Scientist: The surface our binder covers is a largely helical, hydrophobic face of a TetR family transcriptional regulator C-terminal domain-containing protein from Weissella confusa.

Target: MLVSNLVSYIDNHKHAFVVLTQSQNTDLFGRMIPIFIEKILLLEHLDRNNPTDYYGVTYSVTGTIGVVNQWLQGGAQTDKQVIIAILTTIFESY

Starting 80-residue minibinder: SWEEFEKELKKVASAALKKLKKEKEEEEEDEEEEEEIIKKSSSMLSILIKAAIYLIKLAYPIWKKFRRKFRRKKGGKKSQ

Computed backbone of the complex, before any changes:
Amino acid sequence: MLVSNLVSYIDNHKHAFVVLTQSQNTDLFGRMIPIFIEKILLLEHLDRNNPTDYYGVTYSVTGTIGVVNQWLQGGAQTDKQVIIAILTTIFESY
Amino acid sequence: SWEEFEKELKKVASAALKKLKKEKEEEEEDEEEEEEIIKKSSSMLSILIKAAIYLIKLAYPIWKKFRRKFRRKKGGKKSQ
């Protein structure tokens, strides 16, 4: 559900997302990473100086964004249902 | 504080759209499709923010699940 909503939304606007992600000067998703990390640290009242918390959050954020970014870097050629299945498997592995 | 999160996202998204517009102007030729995306930047900003909200809503539960496993190890037990 959550994964499908994310991937389908991006796929519905994939032309815009592909243009943005293939531009080397924008680095949209890379710039989002520290913002996401900071937000999760604040929501959980975590100390960014605690390496377990900081790198754990970093892993979750970069992994999620990285899959989507890589899909779009390739021009969104892979069927969205495959991307949904991959992310769903990752989410359910925990 | 979600308002602060969205404000920071808007800054990053707006900067990305501005850089894309500058990049296309330097190519001496604007494709109508790409130029339309740039011209409708306020609509694109809303699209980017919604995608970012979906992304963090997925990343956050993954972190919580990961943290649960790591706390078990810190407690001296290996388990899932």

Colleague: Every structure and binding change here is computed, not measured. Each round mutates the incumbent, our best binder so far, and is judged against it.

Scientist: Can I order Lys50→Met + Leu55→Asp without losing binding?

Colleague: No, predicted binding drops sharply, and the variant cannot be placed reliably. Binder Lys50 lay against target Tyr9, and binder Leu55 among target Leu6, Phe29, Phe36 and Val68. Burying aspartate there is probably costly, though neither mutation is isolated.

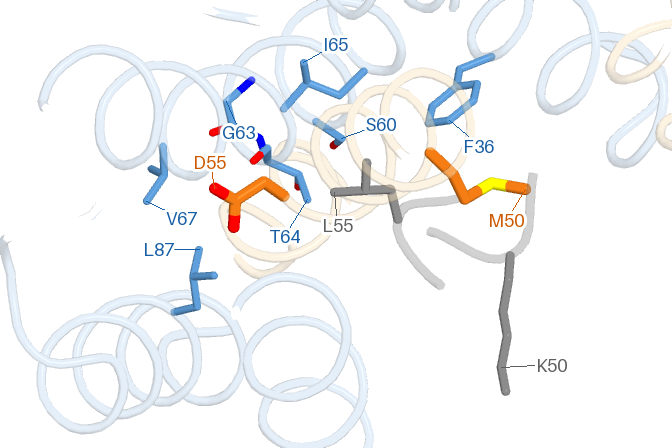
Leu55→Asp + Lys50→Met overlaid on the earlier pose, old side chains gray, new orange, and target residues including Phe36 and Ile65 blue. The close-ups each come from a single predicted structure, whose polar contacts are dashed; the text counts only contacts that most of the models share.

Scientist: Gain, loss or no change from Ala13→Ser + Ile62→Met?

Colleague: A predicted loss. Position 13 gives up a faint touch on target Leu28, while 62 keeps target Phe91 but trades Ser60 for Tyr94. Either could be responsible.

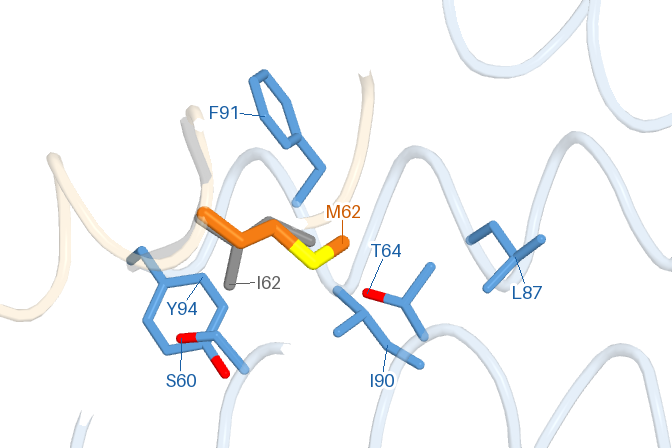
Ile62→Met near target Ser60, Phe91 and Tyr94.

Scientist: Which direction does binding move with Glu34→Val?

Colleague: Nowhere; the prediction stays flat. Valine loses glutamate's contact with target Val19, which seems dispensable. The incumbent stays.

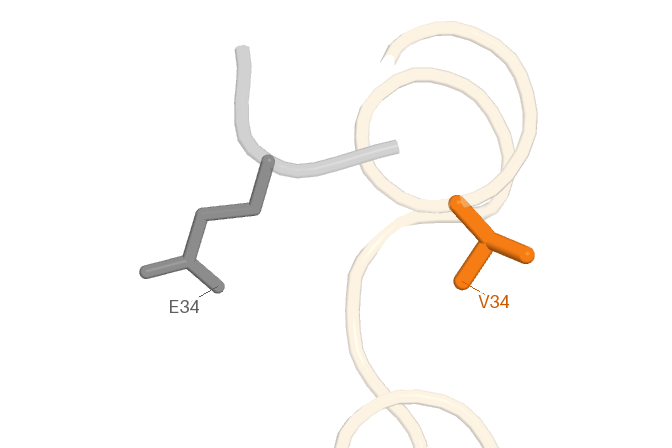
Glu34→Val, old binder overlaid on the new pose, with no target residue nearby.

Scientist: What happens when the binder carries Tyr54→Glu?

Colleague: Modelled binding deteriorates. Tyrosine covered target Asn5, Leu6 and Tyr9; glutamate reaches only Leu6. Charge may suit this mostly nonpolar patch poorly.

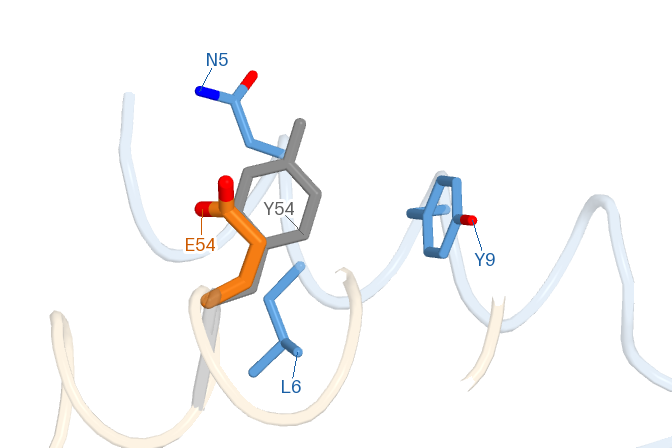
Tyr54→Glu beside target Asn5, Leu6 and Tyr9.

Scientist: I only have budget for improvements. Does Glu8→Tyr + Ala52→Leu qualify?

Colleague: It doesn't; computed binding plunges, leaving no trustworthy complex. Binder Glu8 met target Ile35, and binder Ala52 sat against target Met32 and Phe36. Leucine may overcrowd that spot, though tyrosine could contribute.

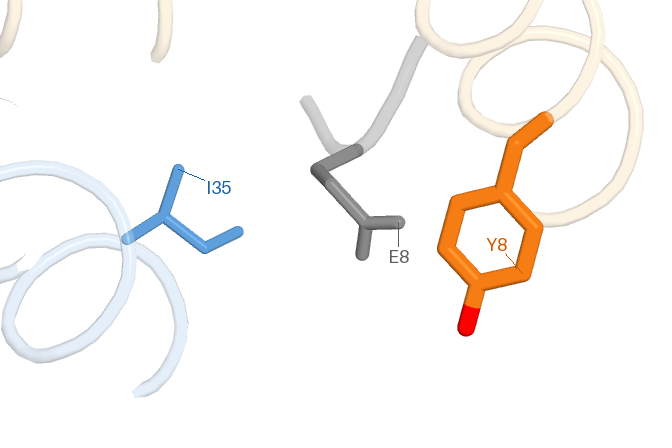
Glu8→Tyr overlaid on the earlier pose, beside target Ile35.

Scientist: Evaluate Tyr54→Gly + Phe66→Asn: better, worse or equivalent?

Colleague: Equivalent, as predicted here. Glycine only grazes target Leu6, and asparagine keeps target Tyr94 but loses Gly56. The contacts don't explain why removing both rings is tolerated. Neither mutation is kept.

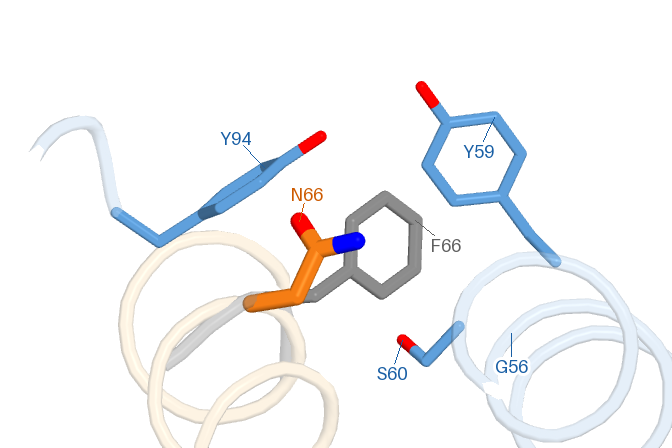
Phe66→Asn near target Gly56 and Tyr94.

Scientist: Can I order Tyr54→Leu + Trp63→Phe without sacrificing binding?

Colleague: Yes, binding is expected to improve, and this becomes the incumbent. Leucine retains target Asn5, Leu6 and Tyr9. Phenylalanine keeps target Ile40, Leu46, Gly56 and Val57 while leaving Asp53. The smaller ring may suit that nonpolar pocket, but the credit belongs to the pair.

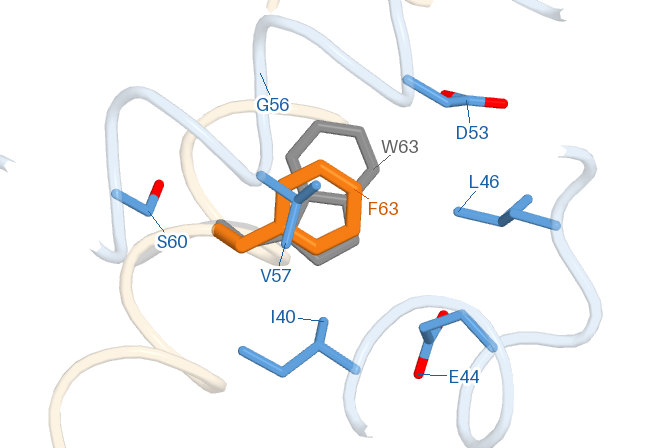
Trp63→Phe among target Ile40, Leu46, Asp53 and Val57.

Scientist: Gain, loss or no change from Glu33→Ile + Leu58→Trp?

Colleague: A large predicted loss, with no dependable placement. Binder Glu33 hydrogen-bonded to target His15, and binder Leu58 nestled against target Val3, Thr64 and Phe91. Isoleucine's side chain cannot form that bond, and tryptophan may be too bulky.

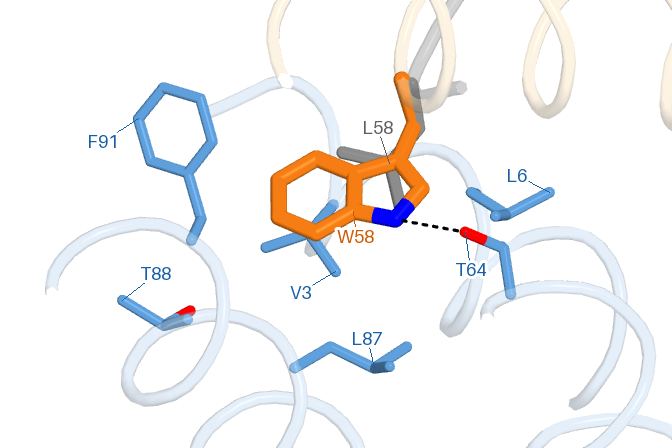
Leu58→Trp near target Val3, Thr64 and Phe91.

Scientist: Which way does binding move with Ile56→Ala?

Colleague: Steeply downward in the prediction, and the bound arrangement becomes uncertain. Isoleucine contacted target Phe36, Lys39 and Ile40; alanine's lone methyl probably leaves a gap there.

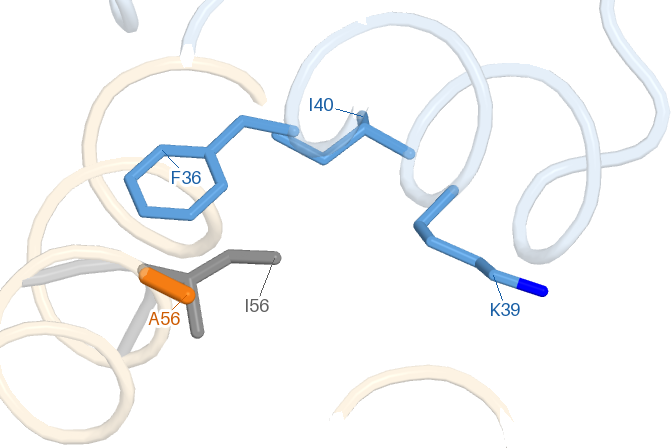
Ile56→Ala beside target Phe36, Lys39 and Ile40.

Scientist: What happens to binding with Phe66→Trp?

Colleague: Predicted binding improves, so tryptophan joins the incumbent. It keeps target Gly56 and Tyr94 and adds Thr52. Its broader ring plausibly covers more of the space beside glycine, which has no side chain.

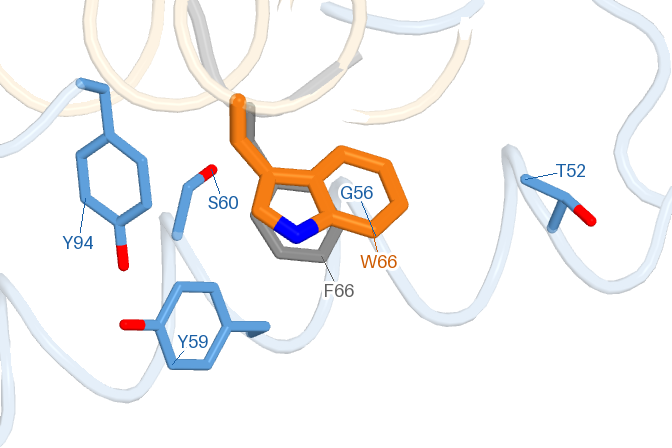
Phe66→Trp near target Thr52, Gly56 and Tyr94.

Scientist: Does Phe5→His qualify for my improvements-only budget?

Colleague: It doesn't; computed binding falls heavily. Phenylalanine touched target Ile35, Phe36 and Lys39, whereas histidine meets Lys39 and Leu43. The more polar ring apparently gives up valuable hydrophobic packing.

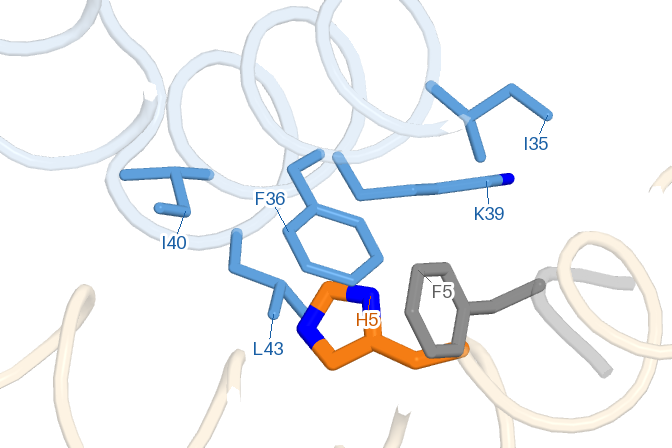
Phe5→His near target Ile35, Phe36, Lys39 and Leu43.

Scientist: Evaluate Lys24→Phe + Ala51→Met: better, worse or equivalent?

Colleague: A better binder by prediction, and both mutations carry forward. Alanine reached target Tyr9 and Phe17; flexible methionine adds Ile10, Phe29 and Met32, plausibly filling a hydrophobic hollow. Position 24 goes from no lasting contact to brushing target Val19. That points toward methionine without isolating it.

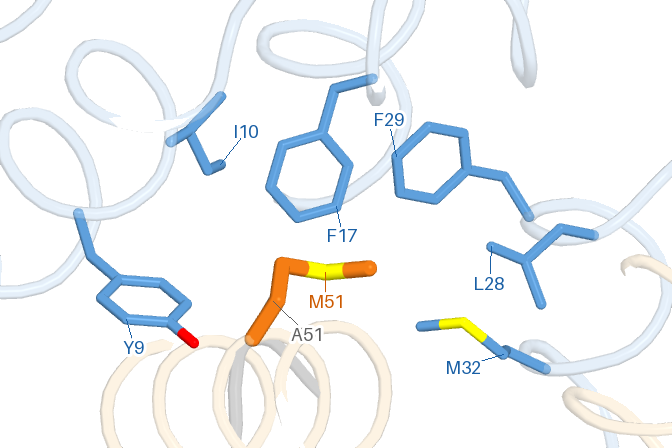
Ala51→Met among target Ile10, Phe17, Phe29 and Met32.

Scientist: Can I order Leu54→Ala + Trp66→Tyr without losing binding?

Colleague: No, modelled binding drops. Alanine keeps target Leu6 but loses Asn5 and Tyr9. Tyrosine keeps target Gly56 and Tyr94 but loses Tyr59, which the incumbent's tryptophan reaches. Thinner coverage at either site might matter.

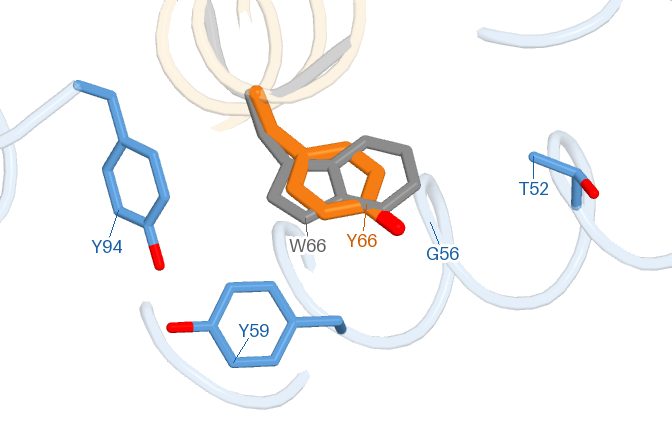
Trp66→Tyr near target Gly56, Tyr59 and Tyr94.

Scientist: Gain, loss or no change from Lys19→Tyr + Lys65→Phe?

Colleague: A computed loss. Tyrosine removes a positive charge near target Arg31 and adds Asn25 alongside Thr26. Phenylalanine keeps target Tyr94 but loses Phe91, and binder Lys69 loses its hydrogen bond to target Ser93's backbone. Those losses may outweigh any relief from repulsion.

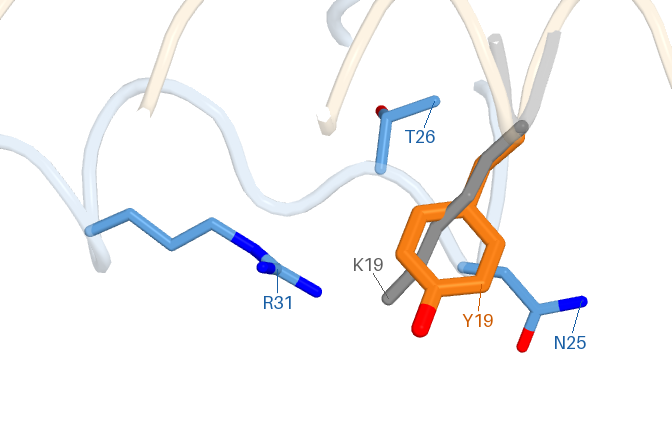
Lys19→Tyr near target Asn25, Thr26 and Arg31.

Scientist: Which direction does binding move with Lys78→Leu?

Colleague: Nowhere; predicted binding is level, and the incumbent stands. Neither side chain engages the target consistently from this loop.

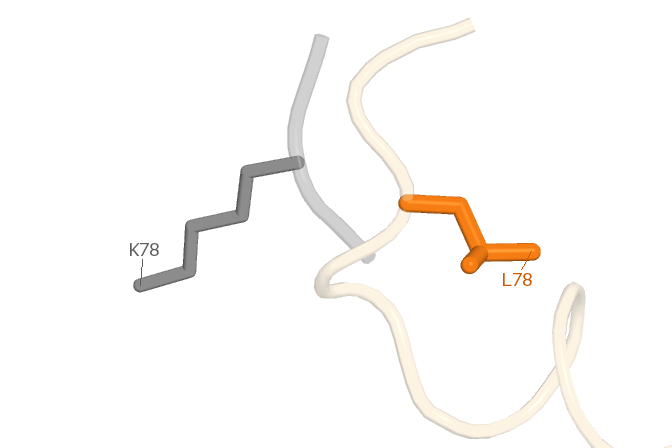
Lys78→Leu, old binder overlaid on the new pose, with no target residue nearby.

Scientist: What happens when the binder carries Leu54→Arg + Tyr60→Glu?

Colleague: Predicted binding deteriorates severely, with no convincing complex. Leucine covered target Asn5, Leu6 and Tyr9; tyrosine lay against target Ile40 and Leu43 and hydrogen-bonded to Glu44. Both mutations bring charge to packing sites, and glutamate might repel target Glu44.

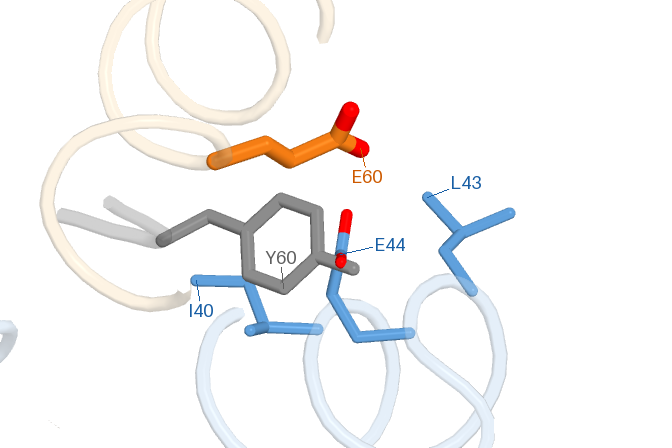
Tyr60→Glu beside target Ile40, Leu43 and Glu44.

Scientist: Paying only for improvements, should I buy Ser1→Gln + Ala59→Val?

Colleague: No; computed binding is flat, so neither is kept. Position 1 retains its backbone hydrogen bond to target Lys39. Valine keeps target Val61 and Thr64, and touches Ser60 without alanine's backbone hydrogen bond. A little extra bulk seems tolerable.

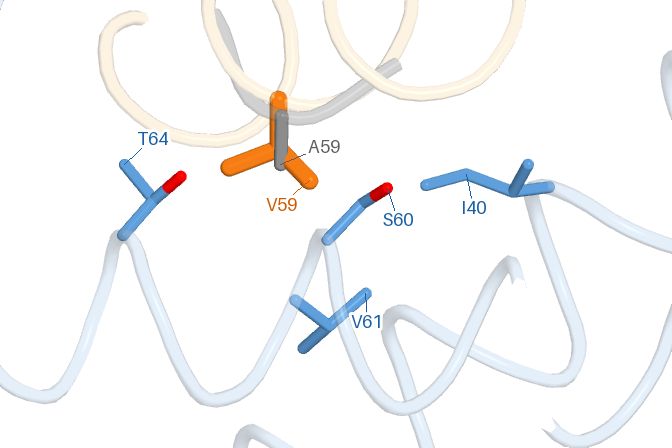
Ala59→Val near target Ser60, Val61 and Thr64.

Scientist: Evaluate Phe24→Ala + Met51→Leu: better, worse or equivalent?

Colleague: Equivalent in the prediction, leaving the incumbent in place. Alanine loses the glancing contact with target Val19. Leucine holds target Ile10, Phe17 and Phe29 while releasing Tyr9 and Met32, apparently filling enough of the hollow.

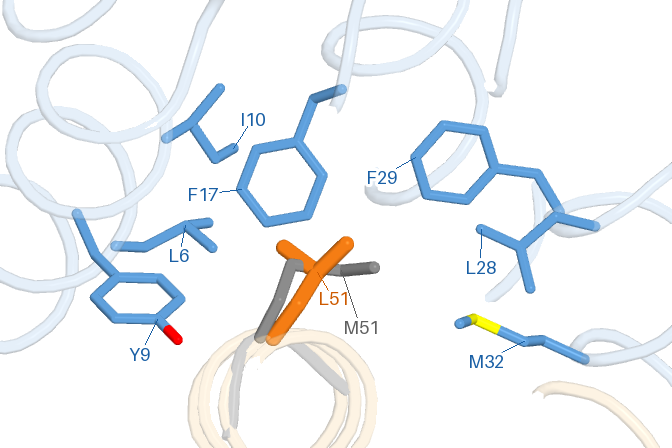
Met51→Leu among target Ile10, Phe17 and Phe29.

Scientist: Can I order Met51→Trp without risking binding?

Colleague: No, binding is expected to fall sharply. Tryptophan keeps methionine's partners and adds target Leu28, but binder Leu48, Leu54 and Leu55 lose target Leu28, Asn5 and Phe29, respectively. The rigid ring probably overfills the hollow and disturbs its neighbors.

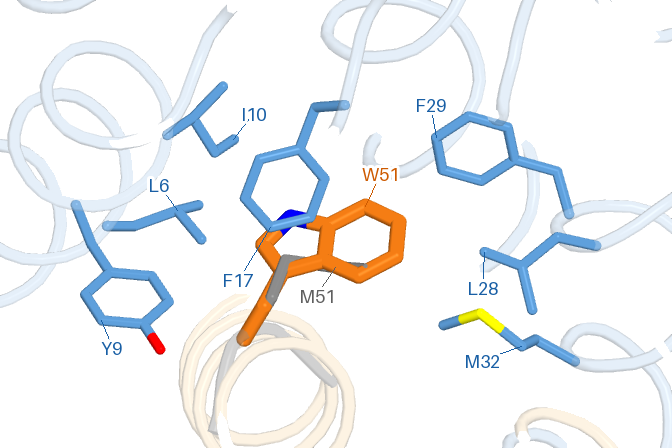
Met51→Trp among target Phe17, Leu28, Phe29 and Met32.

Scientist: Which design is best overall?

Colleague: The one carrying Lys24→Phe + Ala51→Met + Tyr54→Leu + Trp63→Phe + Phe66→Trp, predicted to bind far better than the start.

Final sequence: SWEEFEKELKKVASAALKKLKKEFEEEEEDEEEEEEIIKKSSSMLSILIKMAILLIKLAYPIFKKWRRKFRRKKGGKKSQ

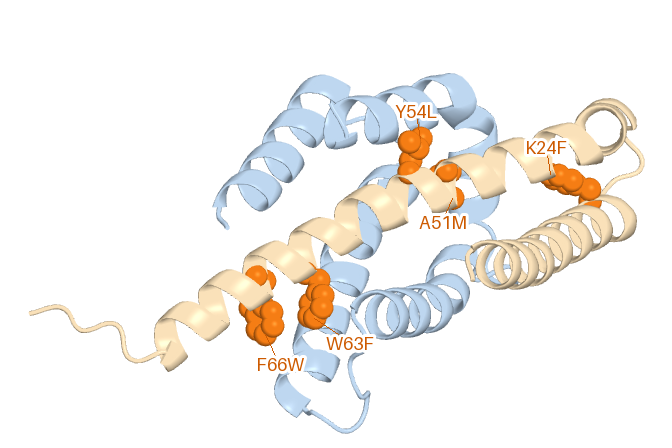
The final complex, target pale blue and binder pale orange, with changed side chains as orange spheres.

Scientist: What does this target want from a binder?

Colleague: The predictions favor a well-fitted hydrophobic stripe along the binder's second helix, supported by Phe5 on its first. Single mutations argue for phenylalanine at 5 and isoleucine at 56, both against target Phe36, and for tryptophan at 66 over target Gly56 and Tyr94.

Paired mutations suggest, less firmly, methionine or leucine at binder position 51, leucine at 54, 55 and 58, small alanine at 52, tyrosine at 60 and phenylalanine at 63. Binder positions 34 and 78 appear tolerant.

The predictions discourage charge at binder positions 54, 55 and 60, shrinking 56, a polar ring at 5, and excess bulk at 51 and possibly 52 and 58. Extra contacts appear useful only when the neighboring side chains still fit.